# Reading a nanobody interface on a (2Fe-2S) ferredoxin domain

The target is a (2Fe-2S) ferredoxin domain-containing protein from Methylobacterium: MASRSPARRTRNGHPDLAKHEKDTTVRTAKSGYSDIVLVCAKCTKRVGLKKDEIRGRLKREVKRRGLGGMTRVVSTGCLGPCPKRFVAVATSFSLSRNRIVLIDPEGNAEQALDTVYPPARRSE

The starting binder is a nanobody of 116 residues: QLQLVESGGGLVQAGGSLRLSCTASGSGYHMGWFRQGPGKEREFVAVILREDGSTYYVDSVKGRFTISRDNAKNTLYLQMNSLKSEDTAVYYCAAIRFSHGINIYWGKGTRVTVSS

Structure prediction before any mutation:
């Protein structure tokens, strides 16, 4: 009977219901980084830039800020939104709110990263 | 609330060495050093990652500075060798955590002056 699996209790004098639990342990490996920045390569080309231009700007600025080991910047395919004048970017934070970040390709690297990761003024 | 207390700053001649310390009131953070030189914005110096202890440095200090930490004492270190006048700055300990965004907690800073 596996439709509901009440927690087994192992204590002196406490019998468990006769039900079997599946192993729900997820195997993981340790990661040094805490987030990923996904940059749409097609959006980058659509705005007239080389496919890695926005990824490169963000990666350099992430490194300049000392975040290089904490977040990775990678190119990806379509993220859904494909606006004509912006580059679509996603992070775990934006996706947790069901949002895709739109980067102005004419801005500098600092402005681009501030759009992706707004300054944490409230946490200071 | 997290507290970060830096120490070990001072006046040192070029070519000399200095060791900075930062005692943290808590754990579970990526830990790093930033610095702000006269008339400059705060810049990244070094970081040591929470999970695997990997280290990263700004290019200008590679080979000269070493970041380390003692998890039992919640203490972060920066060993600074072969100091140059451009290393003159207020050095800040930083604790960094990804939770609902990027949270950076700063110490009050310790001044390092490198004289020629």
């Amino acid at each position: 009977m596996a439709s509901r699996s009440p927690a087994r209790r192992t204590r002196n004098g406490h019998p468990d219901l006769a039900k079997h639990e599946k192993d729900t342990t997820v195997r993981t490996a340790k990661s040094g980084y805490s987030d990923i920045v996904l940059v749409c390569a097609k959006c980058t080309k659509r705005v007239g830039l080389k496919k890695d231009e926005i990824r490169g700007r963000l990666k350099r600025e992430v490194k300049r800020r000392g975040l290089g080991g904490m977040t990775r910047v990678v190119s990806t395919g379509c993220l859904g939104p494909c606006p004509k004048r912006f580059v679509a970017v996603a992070t775990s934070f934006s996706l947790s709110r069901n949002r895709i970040v739109l980067i102005d390709p004419e801005g500098n690297a600092e402005q681009a990263l501030d759009t992706v990761y707004p300054p944490a003024r409230r946490s200071e | 609330q997290l507290q970060l207390v830096e120490s070990g700053g001072g006046l040192v001649q070029a070519g000399g060495s200095l060791r900075l310390s930062c005692t943290a009131s808590g754990s579970g953070y990526h830990m790093g050093w930033f610095r702000q030189g006269p008339g400059k914005e705060r810049e990244f110096v070094a970081v040591i990652l929470r999970e695997d202890g990997s280290t990263y440095y700004v290019d200008s200090v590679k080979g000269r500075f070493t970041i380390s930490r003692d998890n039992a004492k919640n203490t972060l270190y920066l060993q600074m060798n072969s100091l140059k006048s451009e290393d003159t700055a207020v050095y800040y300990c930083a604790a960094i955590r990804f939770s609902h965004g990027i949270n950076i907690y700063w110490g009050k800073g310790t001044r390092v002056t490198v004289s020629s």

The site combines target loops, which carry Ser34, Gly66, Leu67, Gly69, Met70 and Tyr117, with Asp35 on a strand and Phe93 on a helix. Target Met70 is the hub, touched at the start by binder His30, Val47, Leu49, Ile96 and Phe98. Binder positions 96 to 104 lie in CDR3, the third antigen-binding loop. Numbering is sequential along each chain and follows no antibody scheme.

All structures here are computed, so every effect on binding is a prediction rather than a measurement.

## Trial 1: Phe98 to Tyr

Binder Phe98 rests against target Ser34, Asp35, Met70 and Phe93. In the Tyr98 variant, predicted recognition of the target is improved over the starting design.

Tyrosine keeps those contacts and adds a hydrogen bond to target Thr71, although binder Leu49 loses touch with target Gly32. The hydroxyl probably helps by reaching a polar partner while the ring stays packed. This variant becomes the running best.

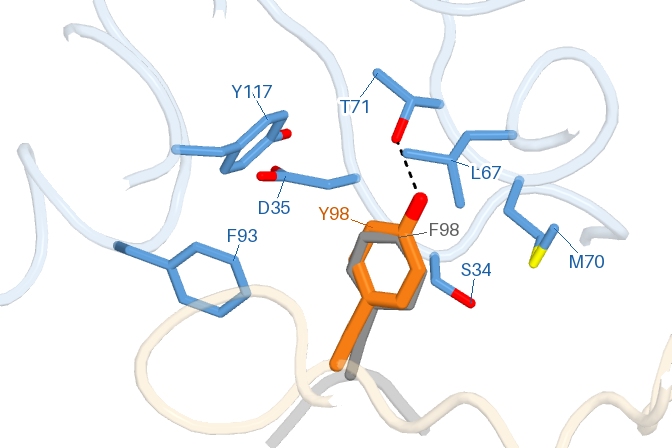
Phe98 to Tyr near target Met70, Thr71 and Phe93, with the old side chain gray, the new one orange and target residues blue. Each close-up shows one of several predicted models, with close polar atoms joined by dashes; the discussion ignores those that don't recur across predictions.

## Trial 2: Tyr98 to Ser

Binder Tyr98 supplies both ring packing and the bond to target Thr71. Where serine replaces it, predicted affinity falls sharply.

No reliable bound structure emerges. Serine keeps a hydroxyl but is probably too short to fill the space or reach Thr71. Tyr98 stays.

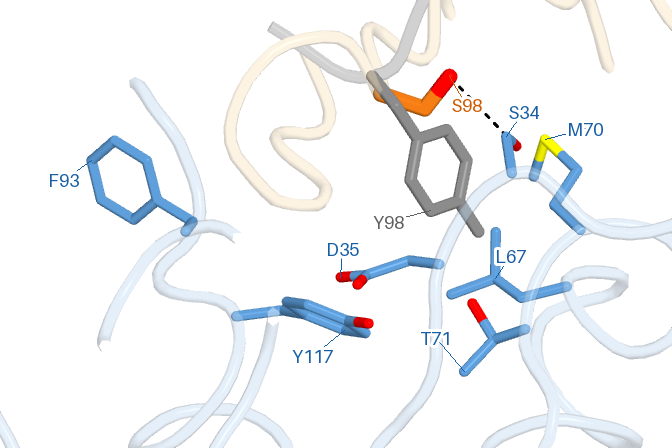
Tyr98 to Ser among target Ser34, Asp35, Met70, Thr71 and Phe93.

## Trial 3: Gly101 to Glu

Binder Gly101 only grazes target Phe93. When glutamate is introduced, modelled binding weakens greatly.

The variant cannot be placed with confidence, so contacts offer no explanation. Added length or negative charge may be unwelcome here. Gly101 stays.

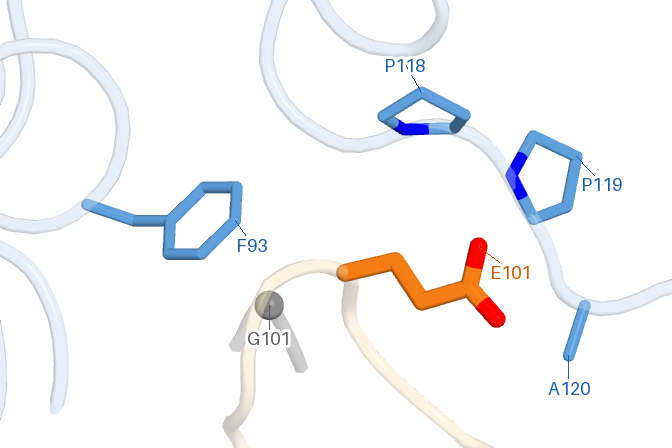
Gly101 to Glu with target Phe93, Pro118, Pro119 and Ala120.

## Trial 4: Tyr56 to Ile

Binder Tyr56, just past CDR2, lies against target Gly69. Here's the takeaway for isoleucine: predicted binding deteriorates badly.

The bound arrangement is uncertain. Glycine leaves its backbone exposed, and a flat ring plausibly covers that surface better than a branched chain. Tyr56 is retained.

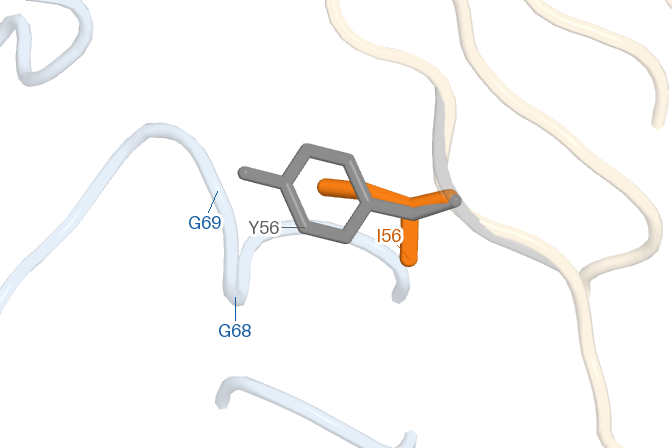
Tyr56 to Ile, overlaid on the earlier design's pose, beside target Gly68 and Gly69.

## Trial 5: Glu51 to Gln and His100 to Gly

In the running best, Glu51 in CDR2 brushes target Lys30 and Ser31, while binder His100 brushes target Phe93. Predicted binding under the paired mutations is improved.

Gln51 hydrogen-bonds to target Ser34, and the Gly100 backbone to target Arg97. An amide can donate as well as accept hydrogen bonds, and glycine may let the loop settle closer. Neither mutation can be credited alone, and both are carried forward.

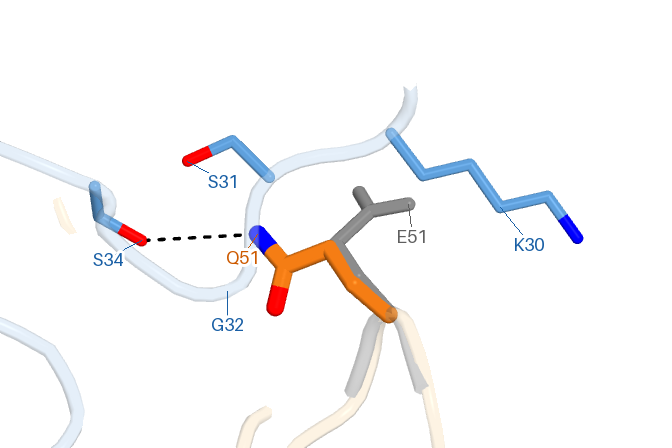
Glu51 to Gln with target Lys30, Ser31, Gly32 and Ser34.

## Trial 6: Gly101 to Phe

Binder Gly101 still has only marginal contact with target Phe93. The Phe101 variant looks, in the model, like a much worse binder than the running best.

The new ring meets target Pro118, but binder Tyr98 loses target Phe93, and binder Gly100 loses its bond to target Arg97. The bulk probably displaces the loop. Gly101 stays.

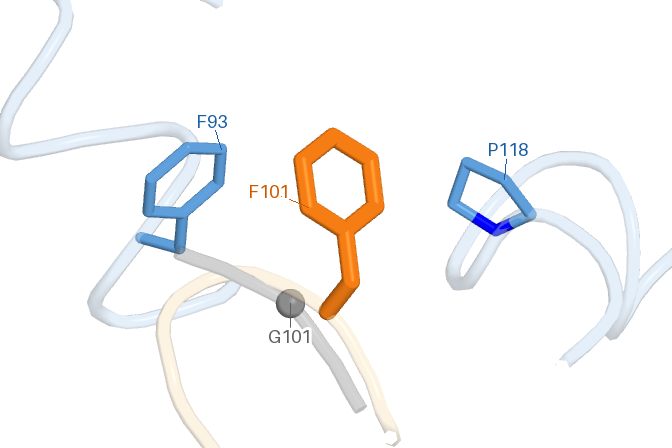
Gly101 to Phe with target Phe93 and Pro118.

## Trial 7: Tyr98 to Leu

Binder Tyr98 touches target Ser34, Asp35, Met70, Thr71 and Phe93. In the Leu98 variant, predicted recognition is far poorer than in the running best.

Leucine keeps only Met70. Binder Ile96 loses target Leu67, and the bond to target Arg97 disappears. Binder Ile102 gains backbone hydrogen bonds with target Pro118 and Ala120, and binder Asn103 meets Ala120. The loop apparently rearranges without making up for the missing ring, so Tyr98 remains.

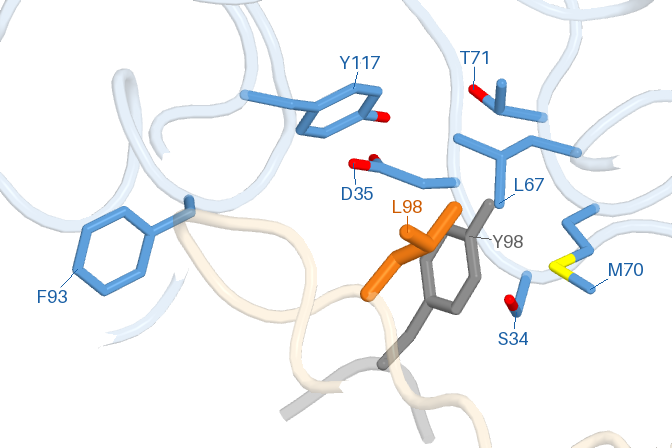
Tyr98 to Leu among target Ser34, Asp35, Met70, Thr71 and Phe93.

## Trial 8: Ser99 to Pro

Binder Ser99 scarcely reaches target Phe93. Where proline takes its place, computed affinity drops steeply.

There is no dependable pose to inspect. Proline restricts the backbone and removes its amide hydrogen, which may distort the loop beside binder Tyr98. Ser99 is kept.

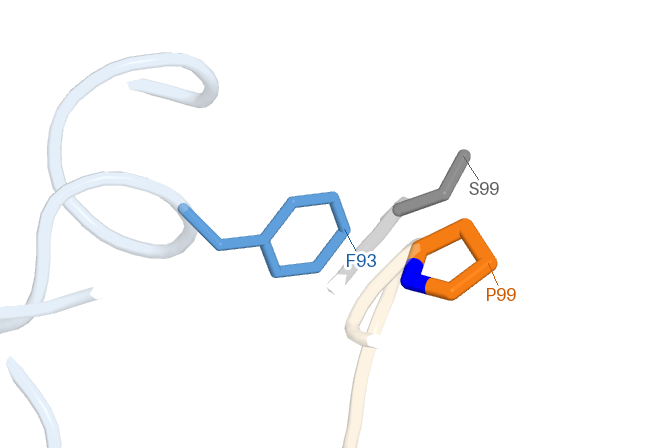
Ser99 to Pro beside target Phe93.

## Trial 9: Ile104 to Val

Binder Ile104 makes no consistent contact with the target. When valine is substituted, binding is expected to persist about unchanged.

Valine makes none either, which probably explains the tolerance. The bond from binder Gly100 to target Arg97 is lost, suggesting that it is not essential. The running best keeps Ile104.

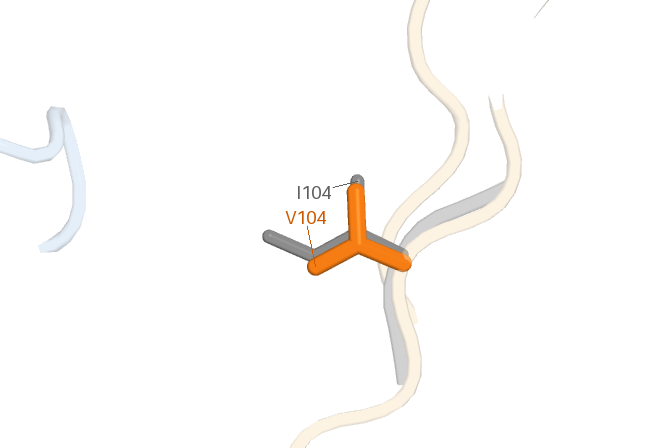
Ile104 to Val, with no target residue near enough to be drawn.

## Trial 10: Gly100 to Asp

Binder Gly100 bonds through its backbone to target Arg97. The takeaway for aspartate is that predicted binding deteriorates.

Asp100 only skims target Phe93 and Arg97, forming no salt bridge despite the opposite charge nearby. Glycine may allow a backbone shape that aspartate adopts less easily. Gly100 stays.

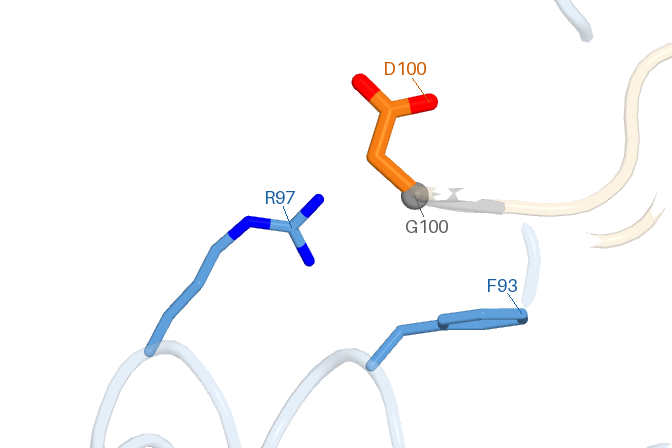
Gly100 to Asp with target Phe93 and Arg97.

## Trial 11: Gly101 to Ala and Ile102 to Leu

Binder Gly101 grazes target Phe93, while binder Ile102 nestles against target Leu67 and Tyr117. Modelled binding under these two mutations is severely impaired.

No trustworthy complex results. The added methyl group might crowd the loop, or the shifted branch might spoil the packing, but this trial cannot separate them. Neither mutation is kept.

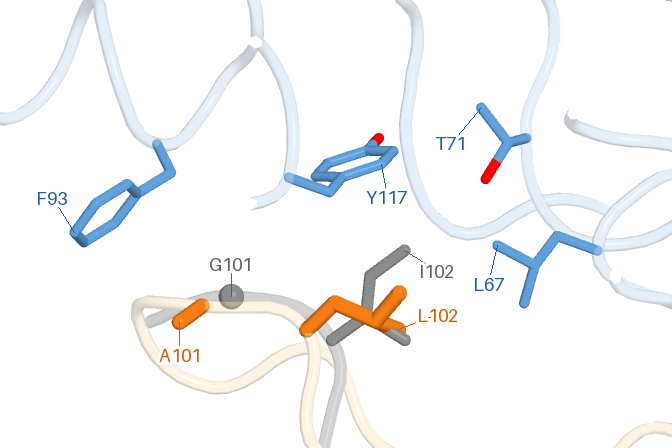
Gly101 to Ala and Ile102 to Leu with target Leu67, Thr71, Phe93 and Tyr117.

## Trial 12: Val47 to Tyr

Binder Val47, on the strand leading into CDR2, presses against target Met70. The Tyr47 variant is predicted to be a far worse binder than the running best.

Its placement is unresolved, but a large ring probably overfills the space around Met70. Val47 remains.

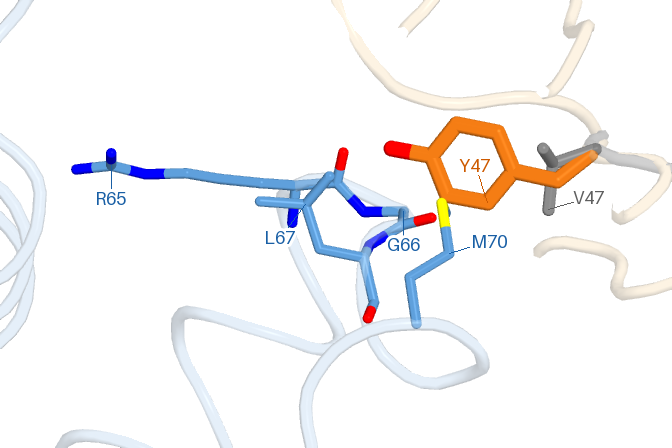
Val47 to Tyr, overlaid on the earlier design's pose, with target Arg65, Gly66, Leu67 and Met70.

## Trial 13: Tyr98 to Phe

This mutation removes the hydroxyl of binder Tyr98, the residue bonded to target Thr71. In the Phe98 variant, computed recognition is poorer than in the running best.

The ring keeps its packing partners, but the Thr71 bond is gone, as is the bond from binder Gly100 to target Arg97. The penalty is smaller than with serine or leucine, suggesting that ring and hydroxyl each contribute. Tyr98 stays.

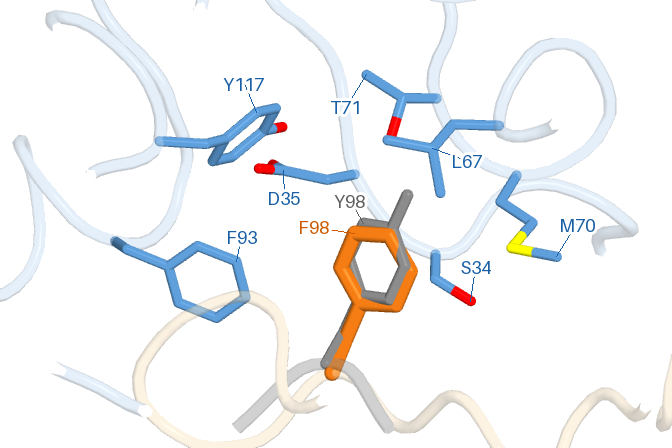
Tyr98 to Phe among target Ser34, Asp35, Met70, Thr71 and Phe93.

## Trial 14: Gly101 to Gln

Binder Gly101 sits just within reach of target Phe93. Where glutamine is introduced, predicted affinity declines.

Gln101 makes the same faint contact, and binder Gly100 loses its bond to target Arg97. The long side chain seems to disturb the loop without finding a partner. Gly101 is retained.

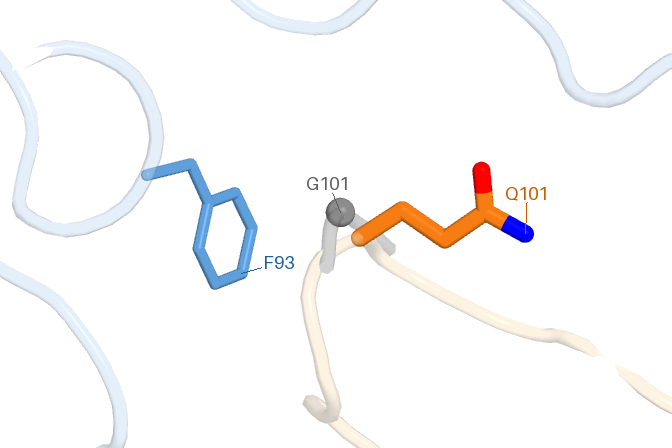
Gly101 to Gln beside target Phe93.

## Trial 15: Val47 to Asn and Gly101 to Phe

Binder Val47 contacts target Met70, and binder Gly101 lightly touches target Phe93. When both mutations are applied, binding is expected to weaken greatly.

Asn47 keeps Met70 and hydrogen-bonds to the backbone of target Gly66 and Gly68, while binder Tyr56 gains contact with Gly68. Phe101 only brushes target Pro118 and Ala120. These gains do not explain the loss. Phe101 alone is already very damaging in trial 6, so the effect of Asn47 is unknown. Neither is kept.

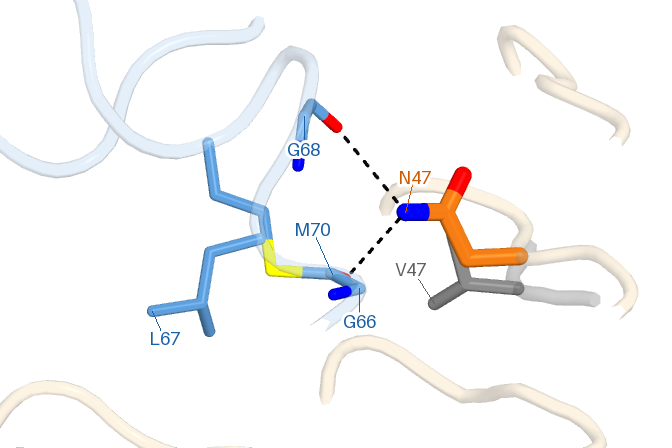
Val47 to Asn with target Gly66, Leu67, Gly68 and Met70.

## Trial 16: Gly101 to Asn

Binder Gly101 again offers only its glancing contact with target Phe93. Here's the takeaway for asparagine: predicted binding improves.

Asn101 lies against target Tyr117 and hydrogen-bonds to the backbone of target Pro118. One methylene shorter than glutamine, it probably holds its amide at a suitable distance for that bond. The mutation is carried forward.

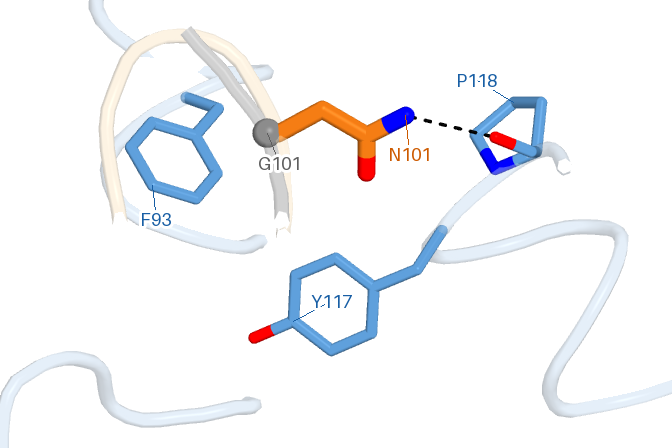
Gly101 to Asn with target Phe93, Tyr117 and Pro118.

## The overall best design

The best design combines Glu51 to Gln, Phe98 to Tyr, His100 to Gly and Gly101 to Asn: QLQLVESGGGLVQAGGSLRLSCTASGSGYHMGWFRQGPGKEREFVAVILRQDGSTYYVDSVKGRFTISRDNAKNTLYLQMNSLKSEDTAVYYCAAIRYSGNINIYWGKGTRVTVSS

It is predicted to bind far better than the start, with moderate confidence in the modelled interface.

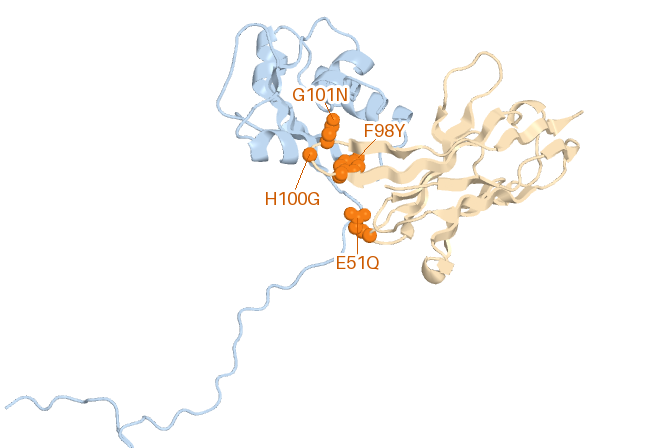
The whole final complex, with the target pale blue, the binder pale orange and side chains that differ from the start as orange spheres.

## What this target wants from a binder

The predictions favor close packing around target Met70, supplied by binder His30, Val47, Leu49, Ile96 and Tyr98. Position 98 does best with tyrosine, which offers both an aromatic ring and a hydrogen bond to target Thr71. Compact Val47 is preferred to tyrosine, and aromatic Tyr56 over target Gly69 to isoleucine. Binder Ile102 adds hydrophobic contact with target Leu67 and Tyr117, though it is never varied alone.

Around this core, the predictions favor a short, neutral amide at binder position 101, facing target Tyr117 and Pro118. They also favor binder Gln51, near target Ser34, together with flexible Gly100. Binder position 104 tolerates valine.

The models argue against removing the ring or hydroxyl at 98, and against proline at 99, aspartate at 100, and glutamate, glutamine or phenylalanine at 101. The pairing of Ala101 with Leu102 is also disfavored. New contacts appear most useful when they leave the existing core in place.